Engineer: The target is the DNA repair protein RecO from the Microgenomates group: MTSYTDQGVVIKRSNFGEADRIITLFTQNHGKVTVIARGVRKPTSKRAGSIELFNLIKASFIKGRGELDTLGEVQSLETFSTWRKHLGRVNIAYQLVEIIDKITPDHQPHPKVFAMLLKFLSEIGNLKIDWELEIGNWKLQILQDLGYWPEDKIFVKDIDQFIENLINRPLHSPKLLHKIRH

The starting binder is a nanobody, numbered sequentially along its chain: QVQLVESGGGSVQAGGSLRLSCVASGDISGVLEYGWFRQAPGKEREGVAALITVLGKTYYADSVKGRFTVSLDNAKNTVYLQMNSLKPEDTALYYCAASFDVLRDGLRPSDYAYWGQGTQVTVSA

The two are predicted to dock like this:
């Protein structure tokens, strides 16, 4: 039985069966990985709080035979707690992780983007109320590091529209923020 | 393959100040945490201060809180330790350390993979 350990940000999760969750992590050294977290929905689970969206965790992963790997031990490293009660700021976090989930291939490491995601998540609580330009610049930096836009060219397009065209499907989190504000 | 070189040590009277520098080189783009440690003769190496680079979080040993400040100059890849109100018990060999991981306890020496050679700080009464 083969296992490995990495640090990662929880970027997506969904319920699975009665007691389990499927978790997508954006990891430092193993890229985007999707794993099953068994038993975490049971009332007795010790791991449920550690695998909340946006958490930075250190975790072990037990390799499966061509199916999802299993999430092993989890240690929470950073919860980014300063902005979680603010709906608009939580939506910024959703926008960032949605982009990463939709434009990164599975299992391809992007350590620079990983560090950038940590930085941006840590700064959400410090954003000024008119944050749209700044979060647009964050999204552009992610695209540039992933090779989808040159660093030396001015970007004058709608960033969300550009990303939707790039991935050929809609972004849900920006539209939700618009509804919340109105 | 991270290289760390400390400088700025020396002798100072109690109440004085020193600023230590740690220049990082090599494959440093992935470094997420730097720490300062010290070891006095006959004592265990102990954590002094740590900085999680991209999160901007700093940690200090209780014995140095309010007197020492850790900082990073990204342009120079240099970690600083500003030491104010120095006491004779601060006398030690001071080490810089680096980790590619965010650490739960940035003051634990066993969690760091890369170390400098150290710089001596001597505080006289």
């Amino acid at each position: 039985m083969t296992s490995y350990t990495d640090q990662g940000v929880v970027i997506k999760r969904s319920n699975f069966g009665e007691a389990d969750r499927i978790i997508t992590l954006f990891t430092q050294n193993h890229g985007k990985v999707t794993v099953i977290a068994r038993g975490v929905r049971k009332p007795t689970s010790k791991r449920a709080g550690s695998i909340e969206l946006f958490n930075l965790i250190k975790a072990s992963f037990i390799k499966g035979r061509g199916e999802l790997d299993t999430l092993g031990e989890v240690q929470s490293l950073e919860t980014f707690s300063t902005w979680r009660k603010h709906l608009g700021r939580v939506n910024i976090a959703y926008q960032l992780v949605e982009i990463i989930d939709k434009i990164t291939p599975d299992h391809q490491p992007h350590p620079k983007v990983f560090a950038m995601l940590l930085k941006f998540l840590s700064e959400i609580g410090n954003l000024k109320i008119d944050w749209e330009l700044e979060i647009g610049n964050w999204k552009l930096q992610i695209l540039q590091d992933l090779g989808y836009w040159p660093e030396d060219k001015i970007f004058v397009k709608d960033i969300d529209q550009f990303i939707e065209n790039l991935i050929n499907r809609p972004l849900h989190s920006p539209k939700l923020l618009h509804k919340i504000r109105h | 393959q991270v290289q760390l070189v400390e400088s700025g040590g020396g002798s100072v009277q109690a109440g004085g100040s020193l600023r230590l520098s740690c220049v990082a080189s090599g494959d440093i783009s992935g470094v997420l945490e730097y720490g300062w440690f010290r070891q006095a003769p006959g004592k265990e190496r102990e954590g002094v201060a740590a900085l999680i680079t991209v999160l901007g979080k700093t940690y200090y040993a209780d014995s140095v809180k309010g007197r020492f400040t850790v900082s990073l100059d990204n342009a120079k890849n240099t970690v600083y330790l500003q030491m104010n109100s120095l006491k004779p018990e601060d006398t030690a060999l001071y080490y810089c350390a680096a980790s590619f991981d965010v650490l739960r306890d940035g003051l634990r020496p066993s969690d760091y993979a890369y170390w400098g050679q150290g710089t001596q700080v001597t505080v006289s009464a």

Where does it sit?

Analyst: Across strand residues Q7, L56, Q75 and E78, loop residues Q28 and F80, and helix residues L118 and K119 of the target. The nanobody's CDR2 and CDR3 loops make the contacts. Every structure and binding change here is computed, not measured.

Engineer: How does F100Q/D101V, in CDR3, change binding?

Analyst: It boosts predicted binding. Q100 keeps the backbone hydrogen bond to target Q28, and V101 lies against target Q7 as aspartate did, while binder V54 loses target K119. Removing a charge from the interface may help, but neither edit is isolated. This mutant becomes the template, the best design so far, on which later edits are made.

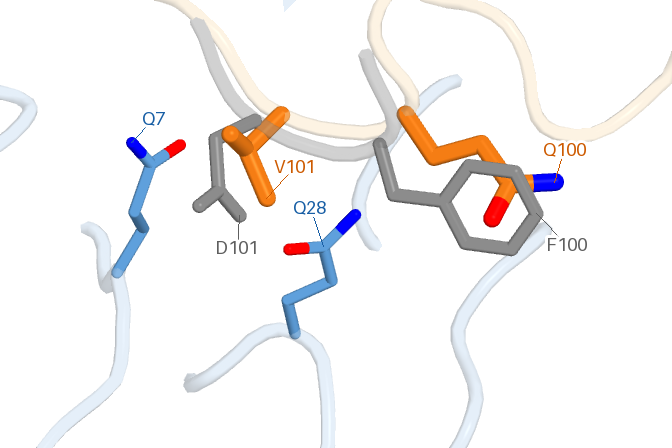
F100Q/D101V beside target Q7 and Q28, with old side chains gray, new ones orange and target residues blue. The close-ups each come from a single predicted structure, whose polar contacts are dashed; a bond that most other predictions lack is treated as absent in the text.

Engineer: Could L32I/R104W cost the binder some grip?

Analyst: Yes, the modelled grip loosens sharply, and no reliable pose emerges. In the template, CDR1's L32 grazes target Q28 and A115, and CDR3's R104 rests on target Q75. A rigid indole may fit poorly where flexible arginine lay, though either edit could be responsible.

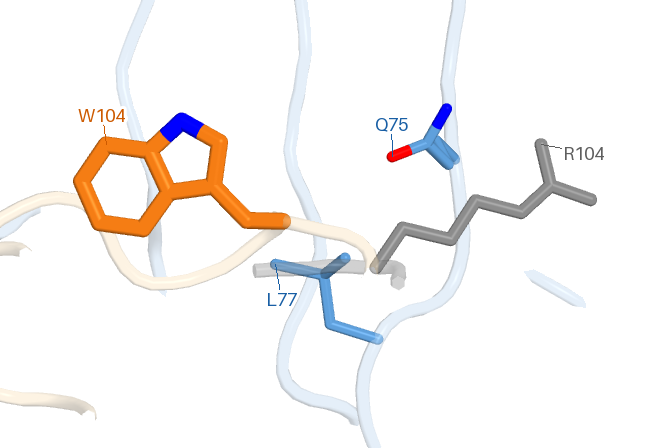
R104W overlaid on the template's pose, with target Q75 and L77.

Engineer: What does L55G/V102A do to affinity?

Analyst: It lowers predicted affinity greatly, leaving the pose uncertain. CDR2's L55 normally nestles against target E78, F80 and L118. CDR3's V102 touches target L56 and makes a backbone hydrogen bond to Q7. Trimming both probably strips away too much nonpolar contact.

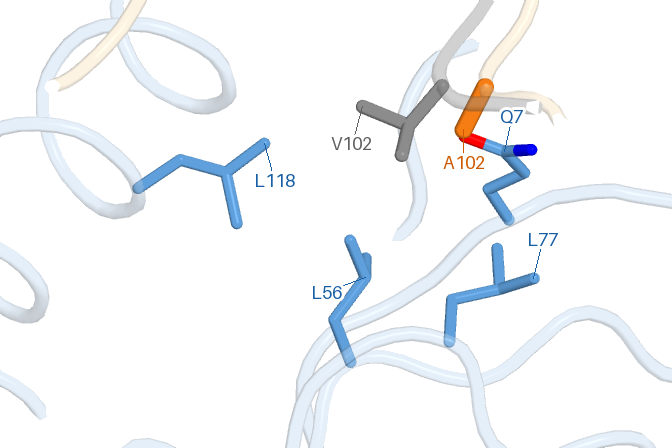
V102A overlaid on the template's pose, with target Q7, L56, L77 and L118.

Engineer: How about V54L/R104Y?

Analyst: Predicted binding erodes badly, with no dependable placement. The template's V54, in CDR2, meets target L118 and has a backbone hydrogen bond to S122. Leucine could crowd that helix, or tyrosine could be a poor substitute for arginine beside target Q75.

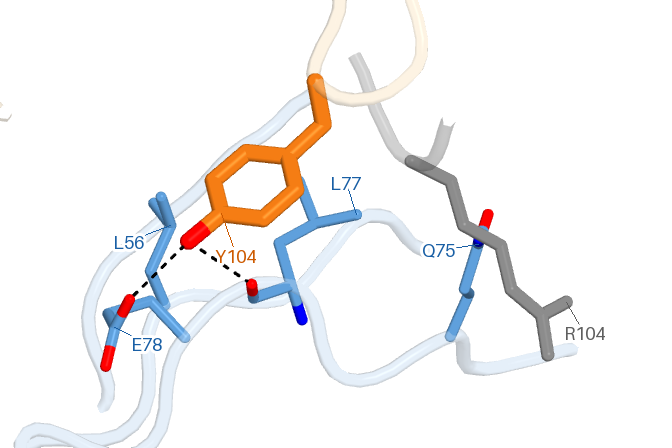
R104Y with target L56, Q75, L77 and E78.

Engineer: Could L32I/L55I weaken the hold?

Analyst: Yes, the computed hold is far weaker and the pose unresolved. Both edits keep the size and nonpolar character but move the branch nearer the backbone. Shape may therefore matter, either at L55's contact with target F80 and L118 or within CDR1.

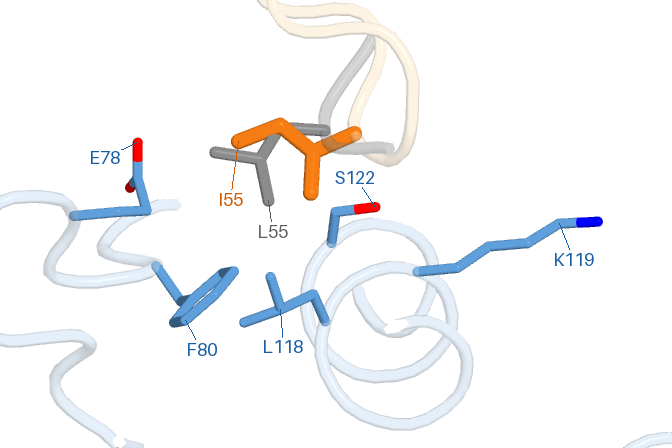
L55I with target E78, F80, L118, K119 and S122.

Engineer: And affinity with L32I/R104S?

Analyst: Much lower in the prediction, again without a trustworthy pose. Serine is probably too short to replace arginine against target Q75. But all the L32I mutants so far fare poorly, so that edit remains a suspect too.

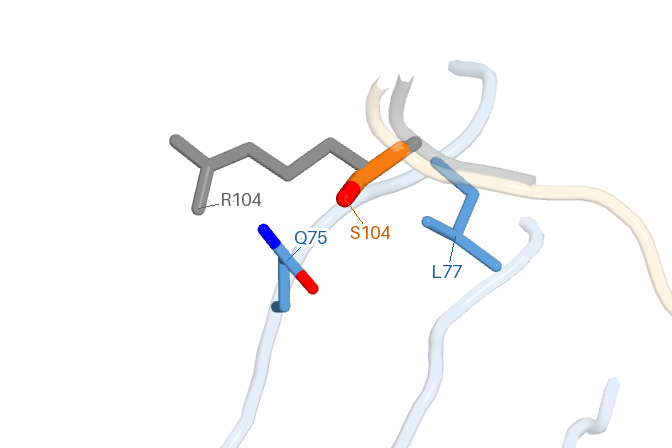
R104S with target Q75 and L77.

Engineer: How does Q100F/V101L affect binding?

Analyst: It cuts predicted binding steeply, and the contacts with target Q28 and Q7 can no longer be assigned. The starting design docks with F100, so I suspect the longer leucine beside Q7, or the combination.

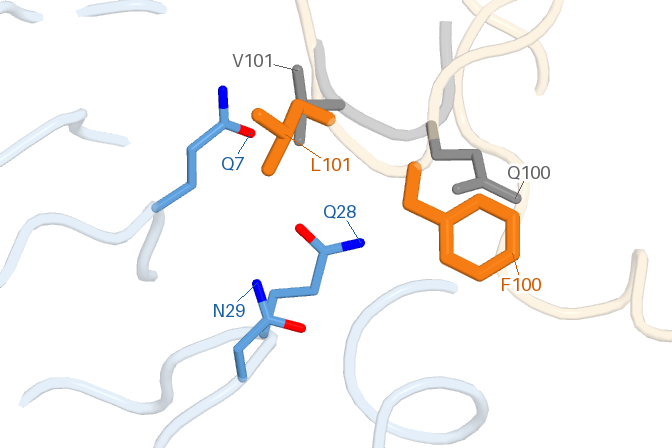
Q100F/V101L with target Q7, Q28 and N29.

Engineer: Might V102W/R104I loosen the grip?

Analyst: Yes, severely in the model, which finds no convincing pose. Tryptophan may overfill valine's place by target Q7 and L56, while isoleucine removes the long, charged side chain lying on target Q75.

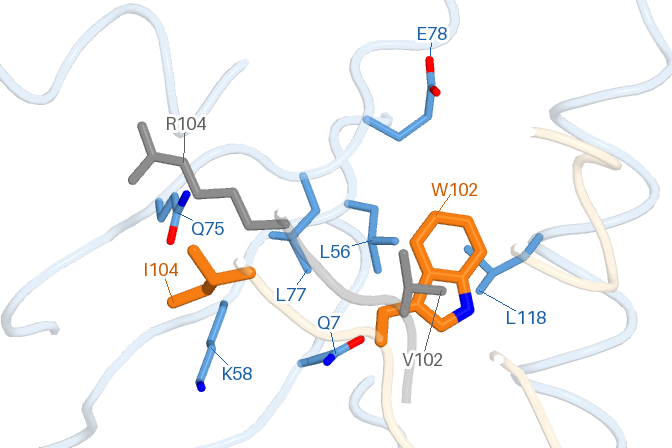
V102W/R104I with target Q7, L56, K58, Q75, L77, E78 and L118.

Engineer: What does R104K alone do to affinity?

Analyst: It raises predicted affinity. Lysine keeps arginine's contact with target Q75, adds one with L77 and hydrogen-bonds to the backbone of S76. Binder V54 also regains target K119. Lysine's slim chain plausibly lies along the strand and delivers its amine to a backbone carbonyl. This is the new template.

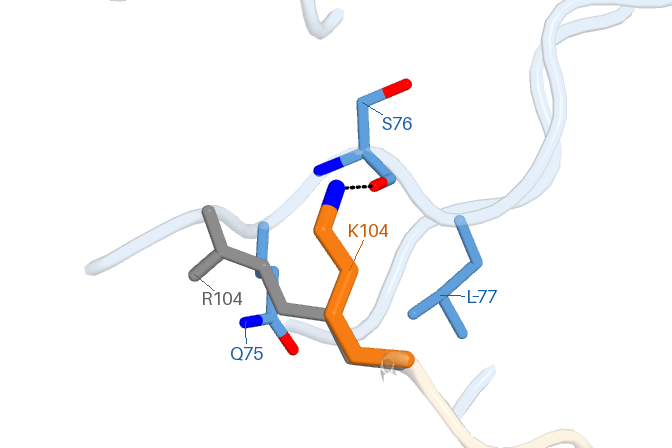
R104K with target Q75, S76 and L77.

Engineer: How does S29D/E33T, in CDR1, change binding?

Analyst: Predicted binding improves. Neither original residue has a steady target contact. D29 now brushes target K112, T33 stays clear, and binder K104 loses target Q75. Attraction between aspartate and lysine might contribute, but these contacts explain little. Both edits join the template.

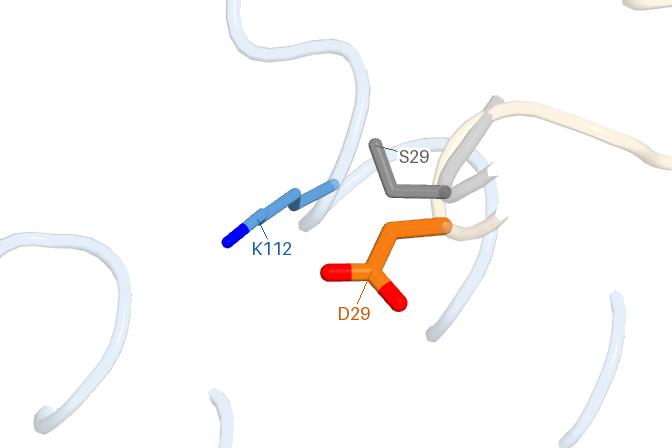
S29D with target K112.

Engineer: Could V54G/L55Y cost some grip?

Analyst: Yes, a great deal of predicted grip, and the placement becomes unclear. Glycine removes the side chain resting on target A115 and L118, and tyrosine may be too large for leucine's spot by target E78, F80 and L118.

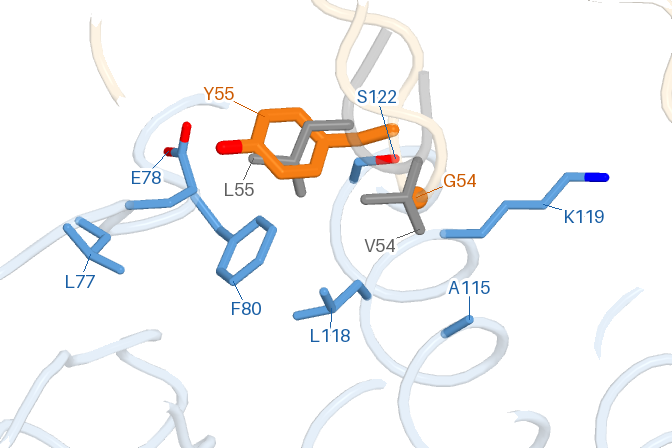
V54G/L55Y with target L77, E78, F80, A115, L118, K119 and S122.

Engineer: What happens to affinity with G30N/P109A?

Analyst: Predicted affinity stays about the same. Neither position 30 in CDR1 nor 109 in CDR3 makes lasting contact with the target, before or after. The template is unchanged.

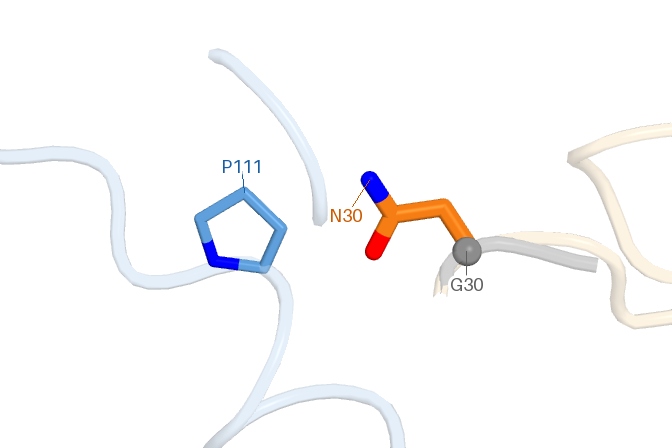
G30N with target P111.

Engineer: How does K57H/V102D alter binding?

Analyst: It heavily erodes modelled binding, with no credible pose. CDR2's K57 forms a salt bridge with target E78, which shorter, mostly neutral histidine is unlikely to keep. Aspartate would also put a charge against the target's nonpolar L56.

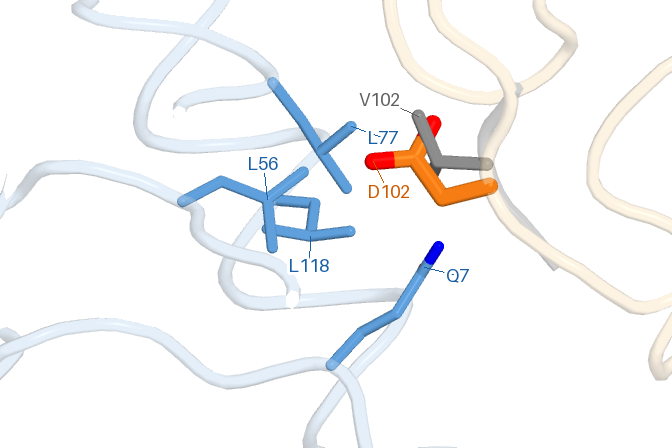
V102D overlaid on the template's pose, with target Q7, L56, L77 and L118.

Engineer: Could G30N/T53S loosen the hold?

Analyst: No, the predicted hold tightens. N30 now skims target P111, and binder L55 adds target S122. Position 53, in CDR2, has no steady contact as either residue. Since G30N brings no gain alongside P109A, the smaller serine may be letting CDR2 settle, but it is never tested alone. This becomes the template.

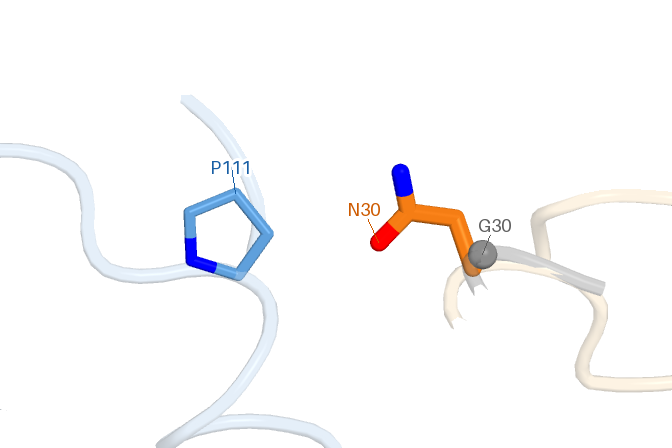
G30N with target P111.

Engineer: And what does V54K/K104I do to affinity?

Analyst: It lowers predicted affinity greatly, though a pose survives. K54 keeps target A115, trades L118 for K119 and makes a backbone hydrogen bond to S122. I104 keeps target L77 but loses the bond to S76, and binder L55 loses S122. Adjacent positive charges and the missing hydrogen bond could both hurt.

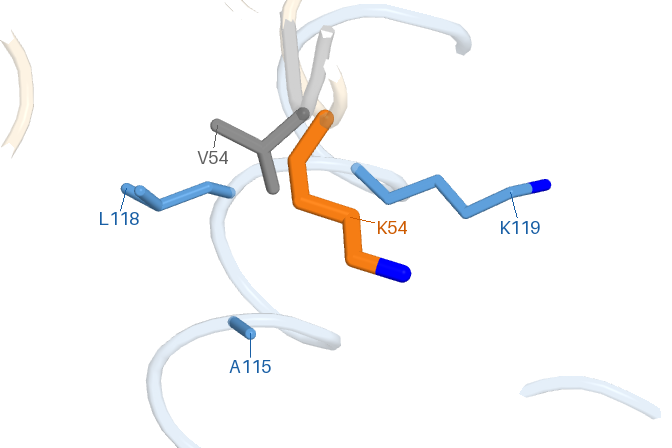
V54K with target A115, L118 and K119.

Engineer: Which design is best overall?

Analyst: The template carrying S29D/G30N/E33T/T53S/F100Q/D101V/R104K. It has a confidently modelled interface and is predicted to bind far better than the start: QVQLVESGGGSVQAGGSLRLSCVASGDIDNVLTYGWFRQAPGKEREGVAALISVLGKTYYADSVKGRFTVSLDNAKNTVYLQMNSLKPEDTALYYCAASQVVLKDGLRPSDYAYWGQGTQVTVSA

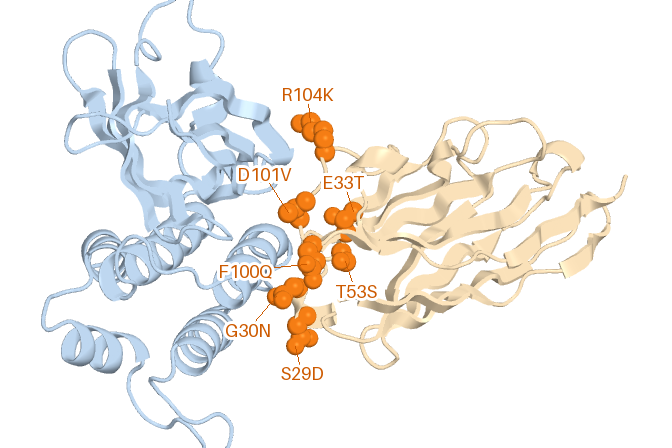
The final complex, with the target pale blue, the binder pale orange and side chains that differ from the start as orange spheres.

Engineer: So what does this target want from a binder?

Analyst: In CDR2, the predictions favor modest nonpolar side chains and one positive charge: V54 on target A115 and L118, L55 against E78, F80, L118 and S122, and K57 paired with E78.

In CDR3, they favor Q100 with its backbone bond to target Q28, V101 on Q7, and V102 bonded to Q7 and lying against L56 and L77. The best-supported single choice is K104, which reaches the target's S76 backbone and L77.

They disfavor mutants that shrink, enlarge or reshape the nonpolar contacts, add charge at 54 or 102, or remove the positive charge at 57 or 104, and likewise those carrying L32I. Those warnings all come from paired edits, so individual blame is uncertain. Peripheral positions 29, 30, 33 and 53 appear to offer more room for tuning.